Fitting a minibinder to a plasmid stabilization protein

How does a small protein hold on to a helical surface where acidic side chains lie beside greasy ones? Carboxylates need water or polar partners, while hydrocarbon favors being covered. That was the problem posed by our target, a plasmid stabilization protein from the Rhizobium/Agrobacterium group.

The target sequence: MLSIVRTDRADEDLIEIWSYIAIENVVAADRVLDAIEARWQHLARHPYSGVARDDISPGIRHLVSGEYLTLYRLTGGAVEIIRVLHGRRKISSQVVF

The starting binder, 81 residues long: MLEEFKKIIREQKKEARQYMRIPGAALRLLDILERWVDEAPSKSEEERKRMLKFIAELLEILGIIFEKAKKELEEEEKKSQ

Predicted structure:
Amino acid sequence: MLSIVRTDRADEDLIEIWSYIAIENVVAADRVLDAIEARWQHLARHPYSGVARDDISPGIRHLVSGEYLTLYRLTGGAVEIIRVLHGRRKISSQVVF
Amino acid sequence: MLEEFKKIIREQKKEARQYMRIPGAALRLLDILERWVDEAPSKSEEERKRMLKFIAELLEILGIIFEKAKKELEEEEKKSQ
């Protein structure tokens, strides 16, 4: 079972998602974050269960949670959460990094 | 300025516990901000500026949310009297 670590950019993404929703509905904002983070616990047990996205950058994978997409990679025995993006956004190496 | 941010973060954690029905996510986000304030001296100047700007923006938004929650609680107490 791998540990979950987050980049500062992923933490920024979570904060932006929560605060955007929470101004209007704190309960909905909490539910969105909880759902995203619950999917990460699945990755801790099944780190290859996401979809490979070597088109973005070698080793990048994604996992969908509702309308959000987690970008991650496997680094040093951990699942490293790189970004949490709205699923309709076009994704390139520039957007990710 | 960093000590001022830490003071505000601690106060907002206290308000989240007091005025929110389920404060868990807000407390987790405030923990992230506190860690960033602690890490700010070790960042490059560009990274520090970006991070502090983001912290200030979030603290402002949280203040608005908590003030709204306080007003709603105060109004419910008046109606029950």
């Amino acid at each position: 079972m791998l540990s979950i670590v987050r980049t500062d950019r992923a933490d920024e993404d979570l904060i932006e998602i929560w605060s955007y929703i929470a101004i209007e509905n704190v309960v909905a904002a909490d539910r969105v974050l909880d759902a995203i983070e619950a999917r990460w616990q699945h990755l801790a047990r099944h780190p290859y269960s996401g979809v490979a996205r070597d088109d973005i950058s070698p080793g990048i994978r994604h996992l969908v949670s509702g309308e959000y997409l987690t970008l991650y990679r496997l680094t040093g025995g951990a699942v490293e959460i790189i970004r949490v993006l709205h699923g309709r956004r076009k994704i390139s190496s520039q957007v990710v990094f | 300025m960093l000590e001022e941010f830490k003071k505000i973060i601690r106060e907002q954690k206290k308000e989240a516990r007091q005025y929110m029905r389920i404060p868990g996510a807000a407390l987790r986000l405030l923990d992230i901000l506190e860690r960033w304030v602690d890490e700010a001296p070790s960042k490059s100047e560009e990274e520090r500026k970006r991070m502090l700007k983001f912290i200030a923006e979030l603290l402002e938004i949280l203040g608005i949310i908590f003030e709204k929650a306080k007003k709603e609680l105060e109004e419910e107490e008046k109606k029950s009297q």

Every structure and binding effect here came from computation, not experiment. The binder's second and third helices faced the target's acidic D8, D11, E12 and E16 and its nonpolar I15, W18, A22 and I23. Each round made replacements in the best design so far, the template, and only an improvement was carried forward.

1. The change was I32E, and the predicted verdict was strongly destabilizing for binding. On the binder's second helix, I32 had rested against target D11. The variant could not be placed reliably on the target, so repulsion between neighboring carboxylates was only a plausible explanation.

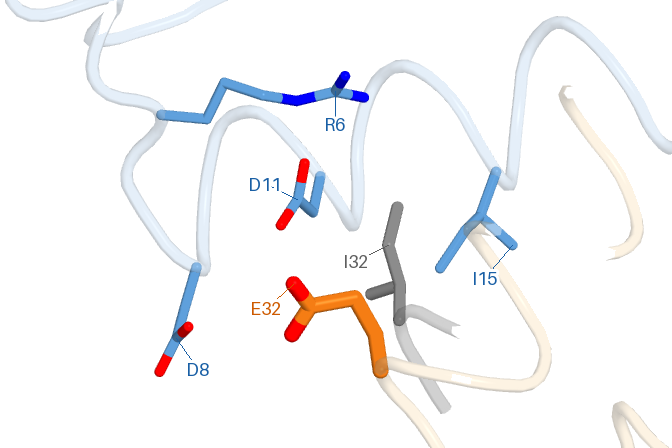
I32E beside target R6, D8, D11 and I15, with the old side chain gray, the new one orange and target residues blue. Throughout, dashed lines are the polar contacts of just the one model drawn; the text counts only contacts that most of the models share.

2. The W36Y and I65N variant was predicted to lose much of its affinity. Binder W36 had hydrogen-bonded to target D8 and lain across D11, E12 and I15, while I65, on the third helix, had covered target W18, A22 and I23. No dependable arrangement emerged, and this round could not apportion the blame.

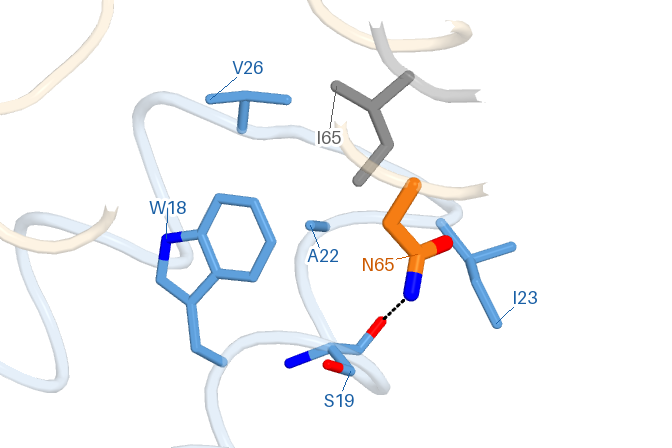
I65N among target W18, S19, A22, I23 and V26.

3. Once the binder acquired W36Y and L58T, the complex was expected to be far more stable. The tyrosine hydrogen-bonded to target E12 and the backbone of D8, and the threonine, on the third helix, still touched target I15. Binder M20 and A25 also gained contact with target W18. Both replacements entered the template, sharing the credit, and I65N became the likelier culprit in round 2.

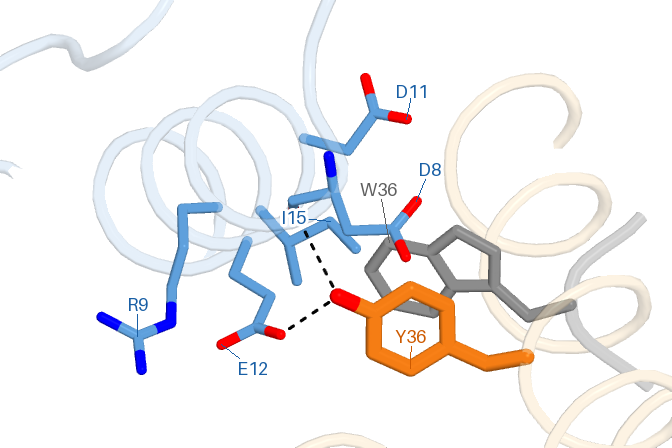
W36Y beside target D8, R9, D11, E12 and I15.

4. For F54L, the computed verdict was strongly destabilizing. On the binder's third helix, the phenyl ring had spanned target E12, I15 and E16. Leucine missed E16, and binder I65 lost target S19 and I23, suggesting that the ring helped seat the whole helix.

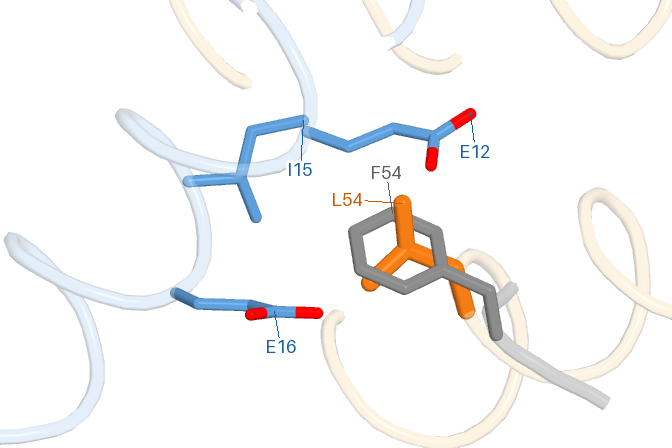
F54L facing target E12, I15 and E16.

5. The I65W and K68N variant was expected to bind far more weakly. The tryptophan met target W18 and V26 but gave up S19, A22 and I23. The shorter asparagine lost the hydrogen bond from binder K68 to the backbone of target I23. Either loss could have mattered.

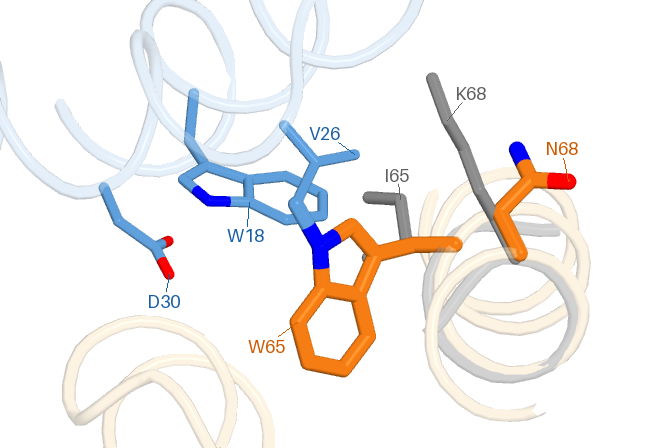
I65W and K68N near target W18, V26 and D30, with the old binder laid onto the new pose.

6. With I65W alone, the modelled complex was far less stable than the template's. The tryptophan reached only target V26, and binder M20 and A25 came away from target W18. This replacement was therefore harmful without K68N, probably because an indole was too bulky for the isoleucine's place.

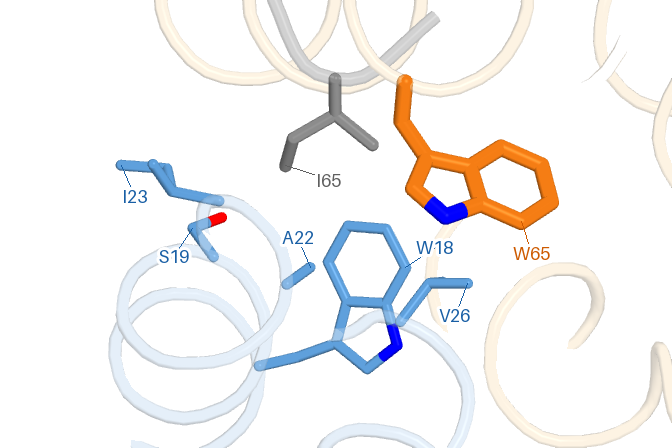
I65W among target W18, S19, A22, I23 and V26.

7. The change was R28K, and the prediction was roughly neutral for binding. On the binder's second helix, R28 had formed a salt bridge with target E37, which lysine only grazed. That bridge apparently contributed little, and the template kept its arginine.

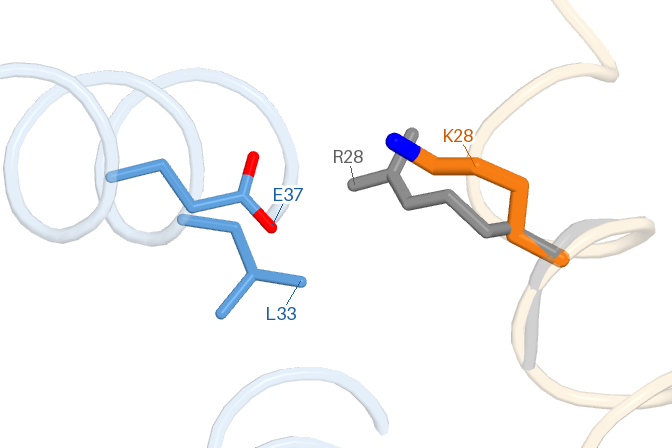
R28K beside target L33 and E37.

8. The R28H and I65F variant suffered a large loss of predicted affinity. Arginine had paired with target E37, and isoleucine had fitted between target W18 and I23. No trustworthy structure showed the new contacts, although trouble with another aromatic ring at binder position 65 would have echoed round 6.

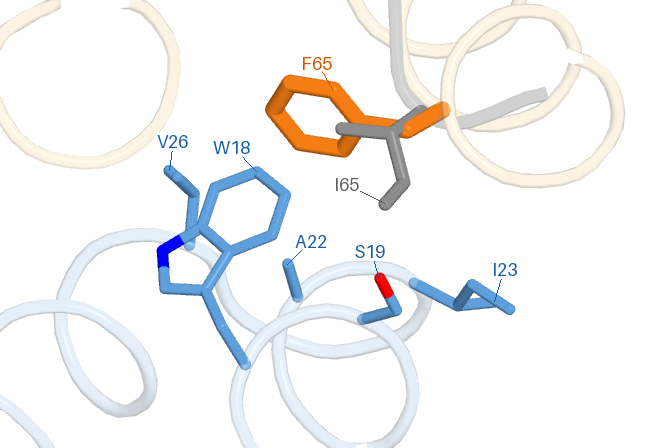
I65F among target W18, S19, A22, I23 and V26.

9. When the binder took on R50W and F54H, the complex was computed to be far less stable. These third-helix replacements removed both a salt bridge to target E12 and the phenyl ring lying against it. The binding geometry was uncertain, leaving their separate costs unknown.

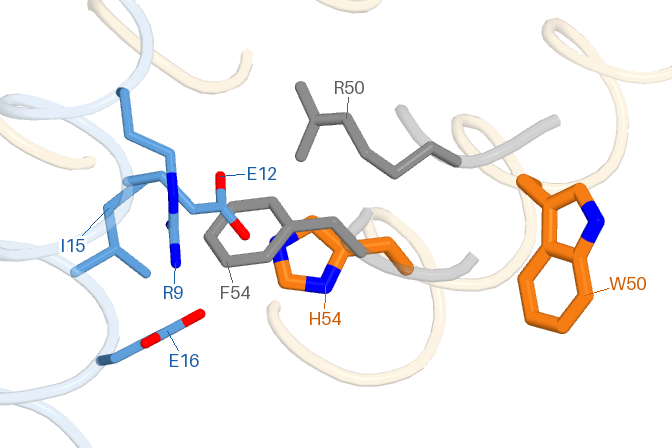
R50W and F54H facing target R9, E12, I15 and E16.

10. For R28T with T58L, the predicted verdict was strongly destabilizing. Binder T28 had no lasting target contact to replace the bridge to E37, while L58 touched target I15, as threonine had. These contacts hardly explained so large a drop, though undoing part of round 3 may have contributed.

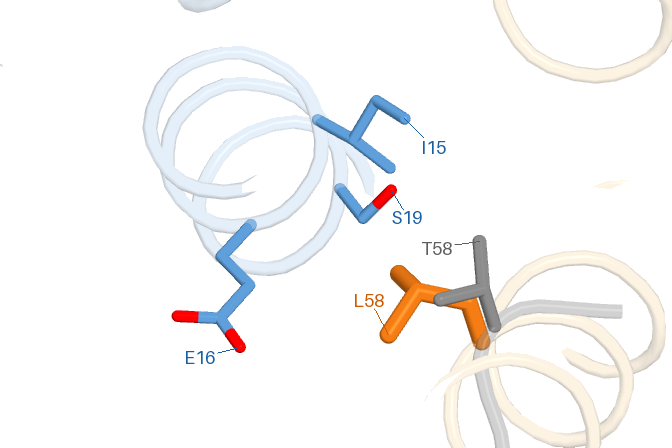
T58L beside target I15, E16 and S19.

11. The A25F and F54A variant was predicted to lose a great deal of affinity. On the binder's second helix, A25 had touched only target W18, whereas phenylalanine also reached D30, L33 and D34. Binder A54, however, no longer engaged the target. Extra packing in one place evidently did not rescue the pair.

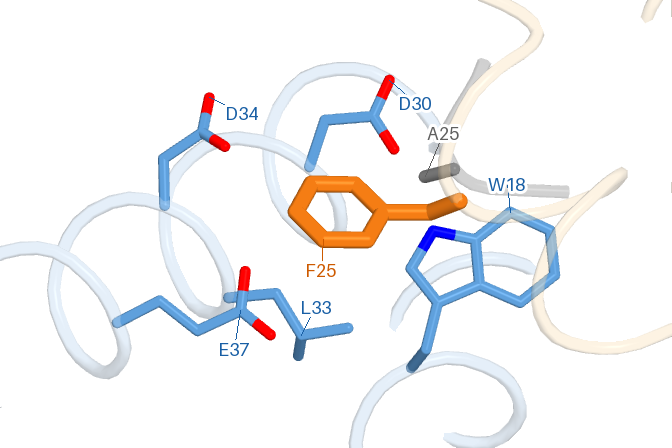
A25F among target W18, D30, L33, D34 and E37.

12. Given A26K and Y36I, the complex was expected to be much less stable. On the second helix, lysine kept alanine's contact with target W18. Isoleucine merely brushed target E12 and I15, and its side chain could not supply tyrosine's hydrogen bonds. That made Y36I the more obvious suspect, though it was not tested alone.

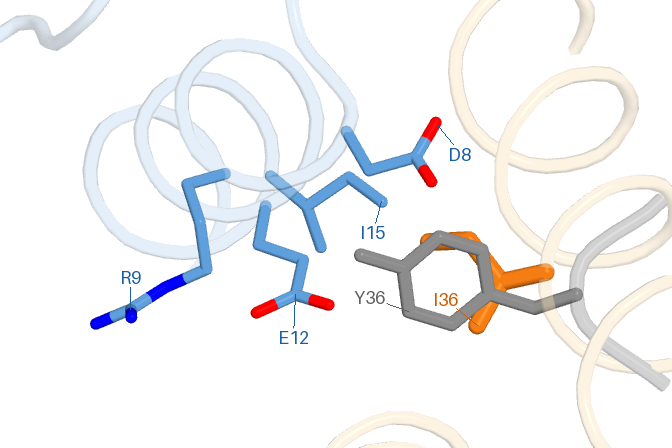
Y36I beside target D8, R9, E12 and I15.

13. The changes were E39H and F54R, computed to be strongly destabilizing together. Binder E39, on the second helix, had sat near the like charge of target D8, and arginine might have paired with target E12 or E16. Yet no convincing complex formed in the model, perhaps because charge could not substitute for the phenyl ring's packing.

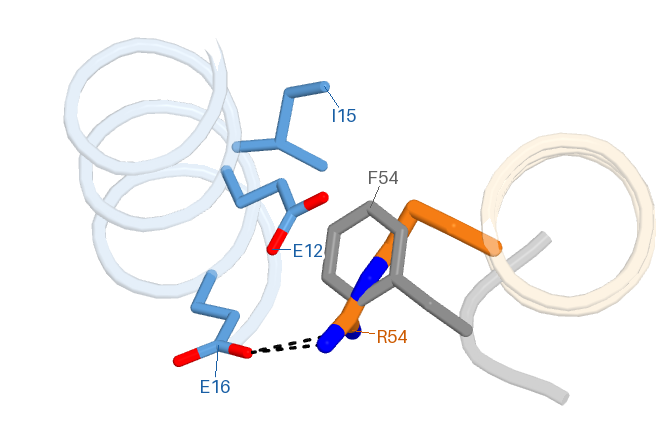
F54R facing target E12, I15 and E16.

14. The A25T and F54D variant fell far below the template in predicted affinity. Threonine kept target W18 and added a hydrogen bond to D30. Aspartate found no steady partner, plausibly repelled by target E12 and E16, and binder Y36 lost its hydrogen bond to E12.

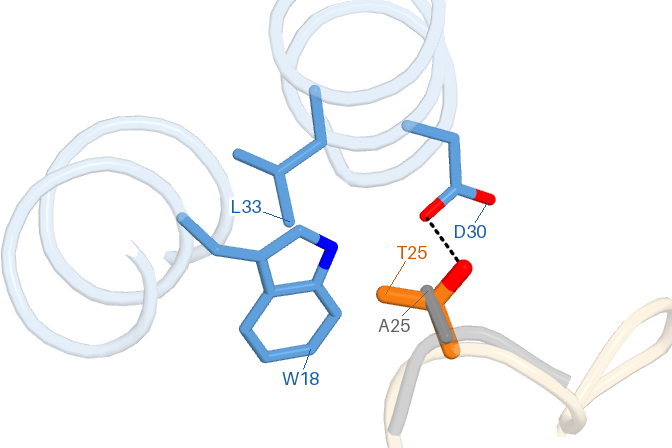
A25T beside target W18, D30 and L33.

15. With I32V and R50E, the modelled complex became far less stable. Valine preserved the contacts with target D11 and I15. Glutamate forfeited the salt bridge to target E12 without engaging nearby R9, so the charge reversal seemed the likelier cause.

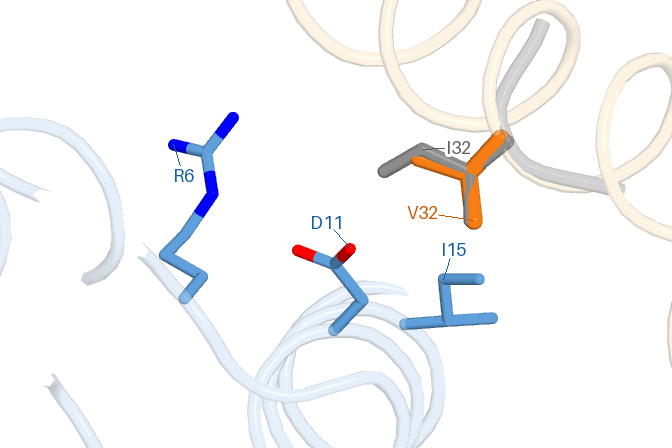
I32V beside target R6, D11 and I15.

16. For L29M, the predicted verdict was stabilizing. On the binder's second helix, both side chains lay against target I15 and W18, and binder T58 actually lost contact with I15. The contacts thus did not explain the gain, though flexible methionine may have fitted more comfortably. M29 joined the template.

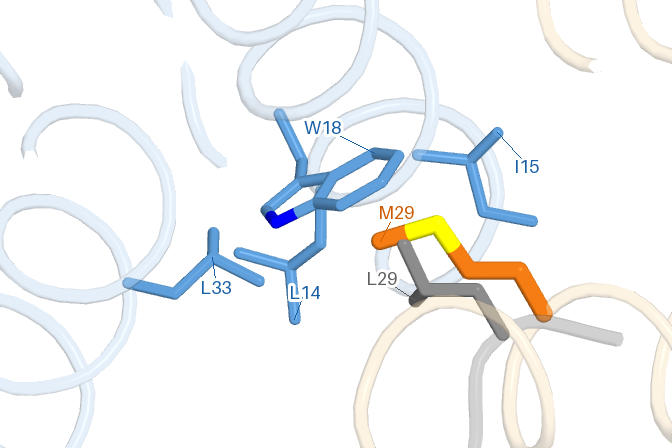
L29M among target L14, I15, W18 and L33.

17. The F54M variant was expected to lose affinity. Methionine retained target E12 but let go of I15 and E16. Binder T58 regained target I15 and binder I61 reached target Y20, but these apparently did not make up for the broad, flat ring.

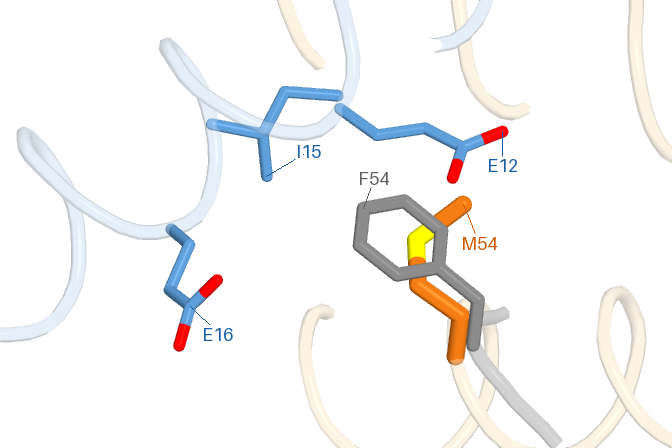
F54M facing target E12, I15 and E16.

18. Once the binder acquired I22N and Y36W, the complex was predicted to be more stable. Binder position 22, in a loop, only skimmed target D30 before and after. Tryptophan traded tyrosine's hydrogen bond to target E12 for one to D8 and extended its packing to D11 and I15. That wider coverage may have helped, although neither replacement was isolated. Both were kept.

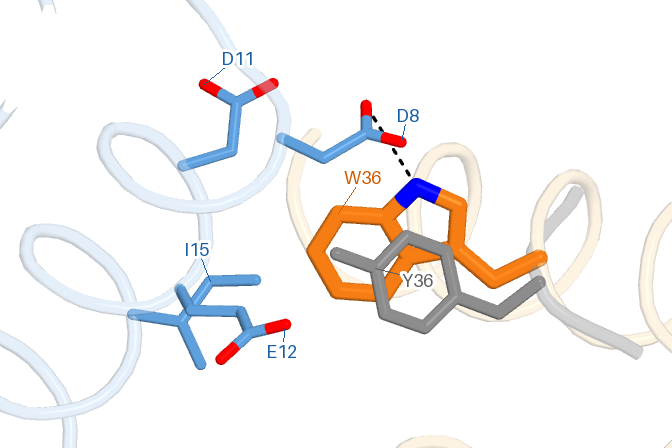
Y36W beside target D8, D11, E12 and I15.

The best design came from round 18 and carried I22N, L29M and L58T, with position 36 back at tryptophan. Its interface was modelled with confidence, and its predicted binding was far better than the starting binder's.

Its sequence: MLEEFKKIIREQKKEARQYMRNPGAALRMLDILERWVDEAPSKSEEERKRMLKFIAETLEILGIIFEKAKKELEEEEKKSQ

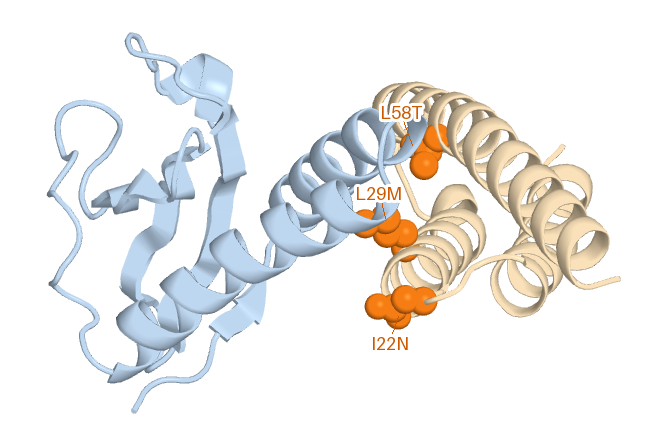
The whole final complex, with the target pale blue, the binder pale orange and side chains that differ from the start as orange spheres.

So what did this target want from a binder? The predictions favored nonpolar cover for target I15, W18 and I23, supplied by binder M29, F54 and I65 with help from M20, A25, I61 and L62. Phenylalanine at 54 and a compact, branched hydrocarbon at 65 outperformed every variant that replaced them. Small threonine was favored at 58, though it was only ever changed alongside another position.

At the target's acidic end, the predictions favored a hydrogen-bonding aromatic at binder position 36, either tryptophan or tyrosine, along with a nonpolar residue at 32 and arginine at 50 opposite target E12. They argued against acids at binder positions 32, 50 and 54, against bulky rings at 65, and against giving up the ring at 54 for contacts elsewhere.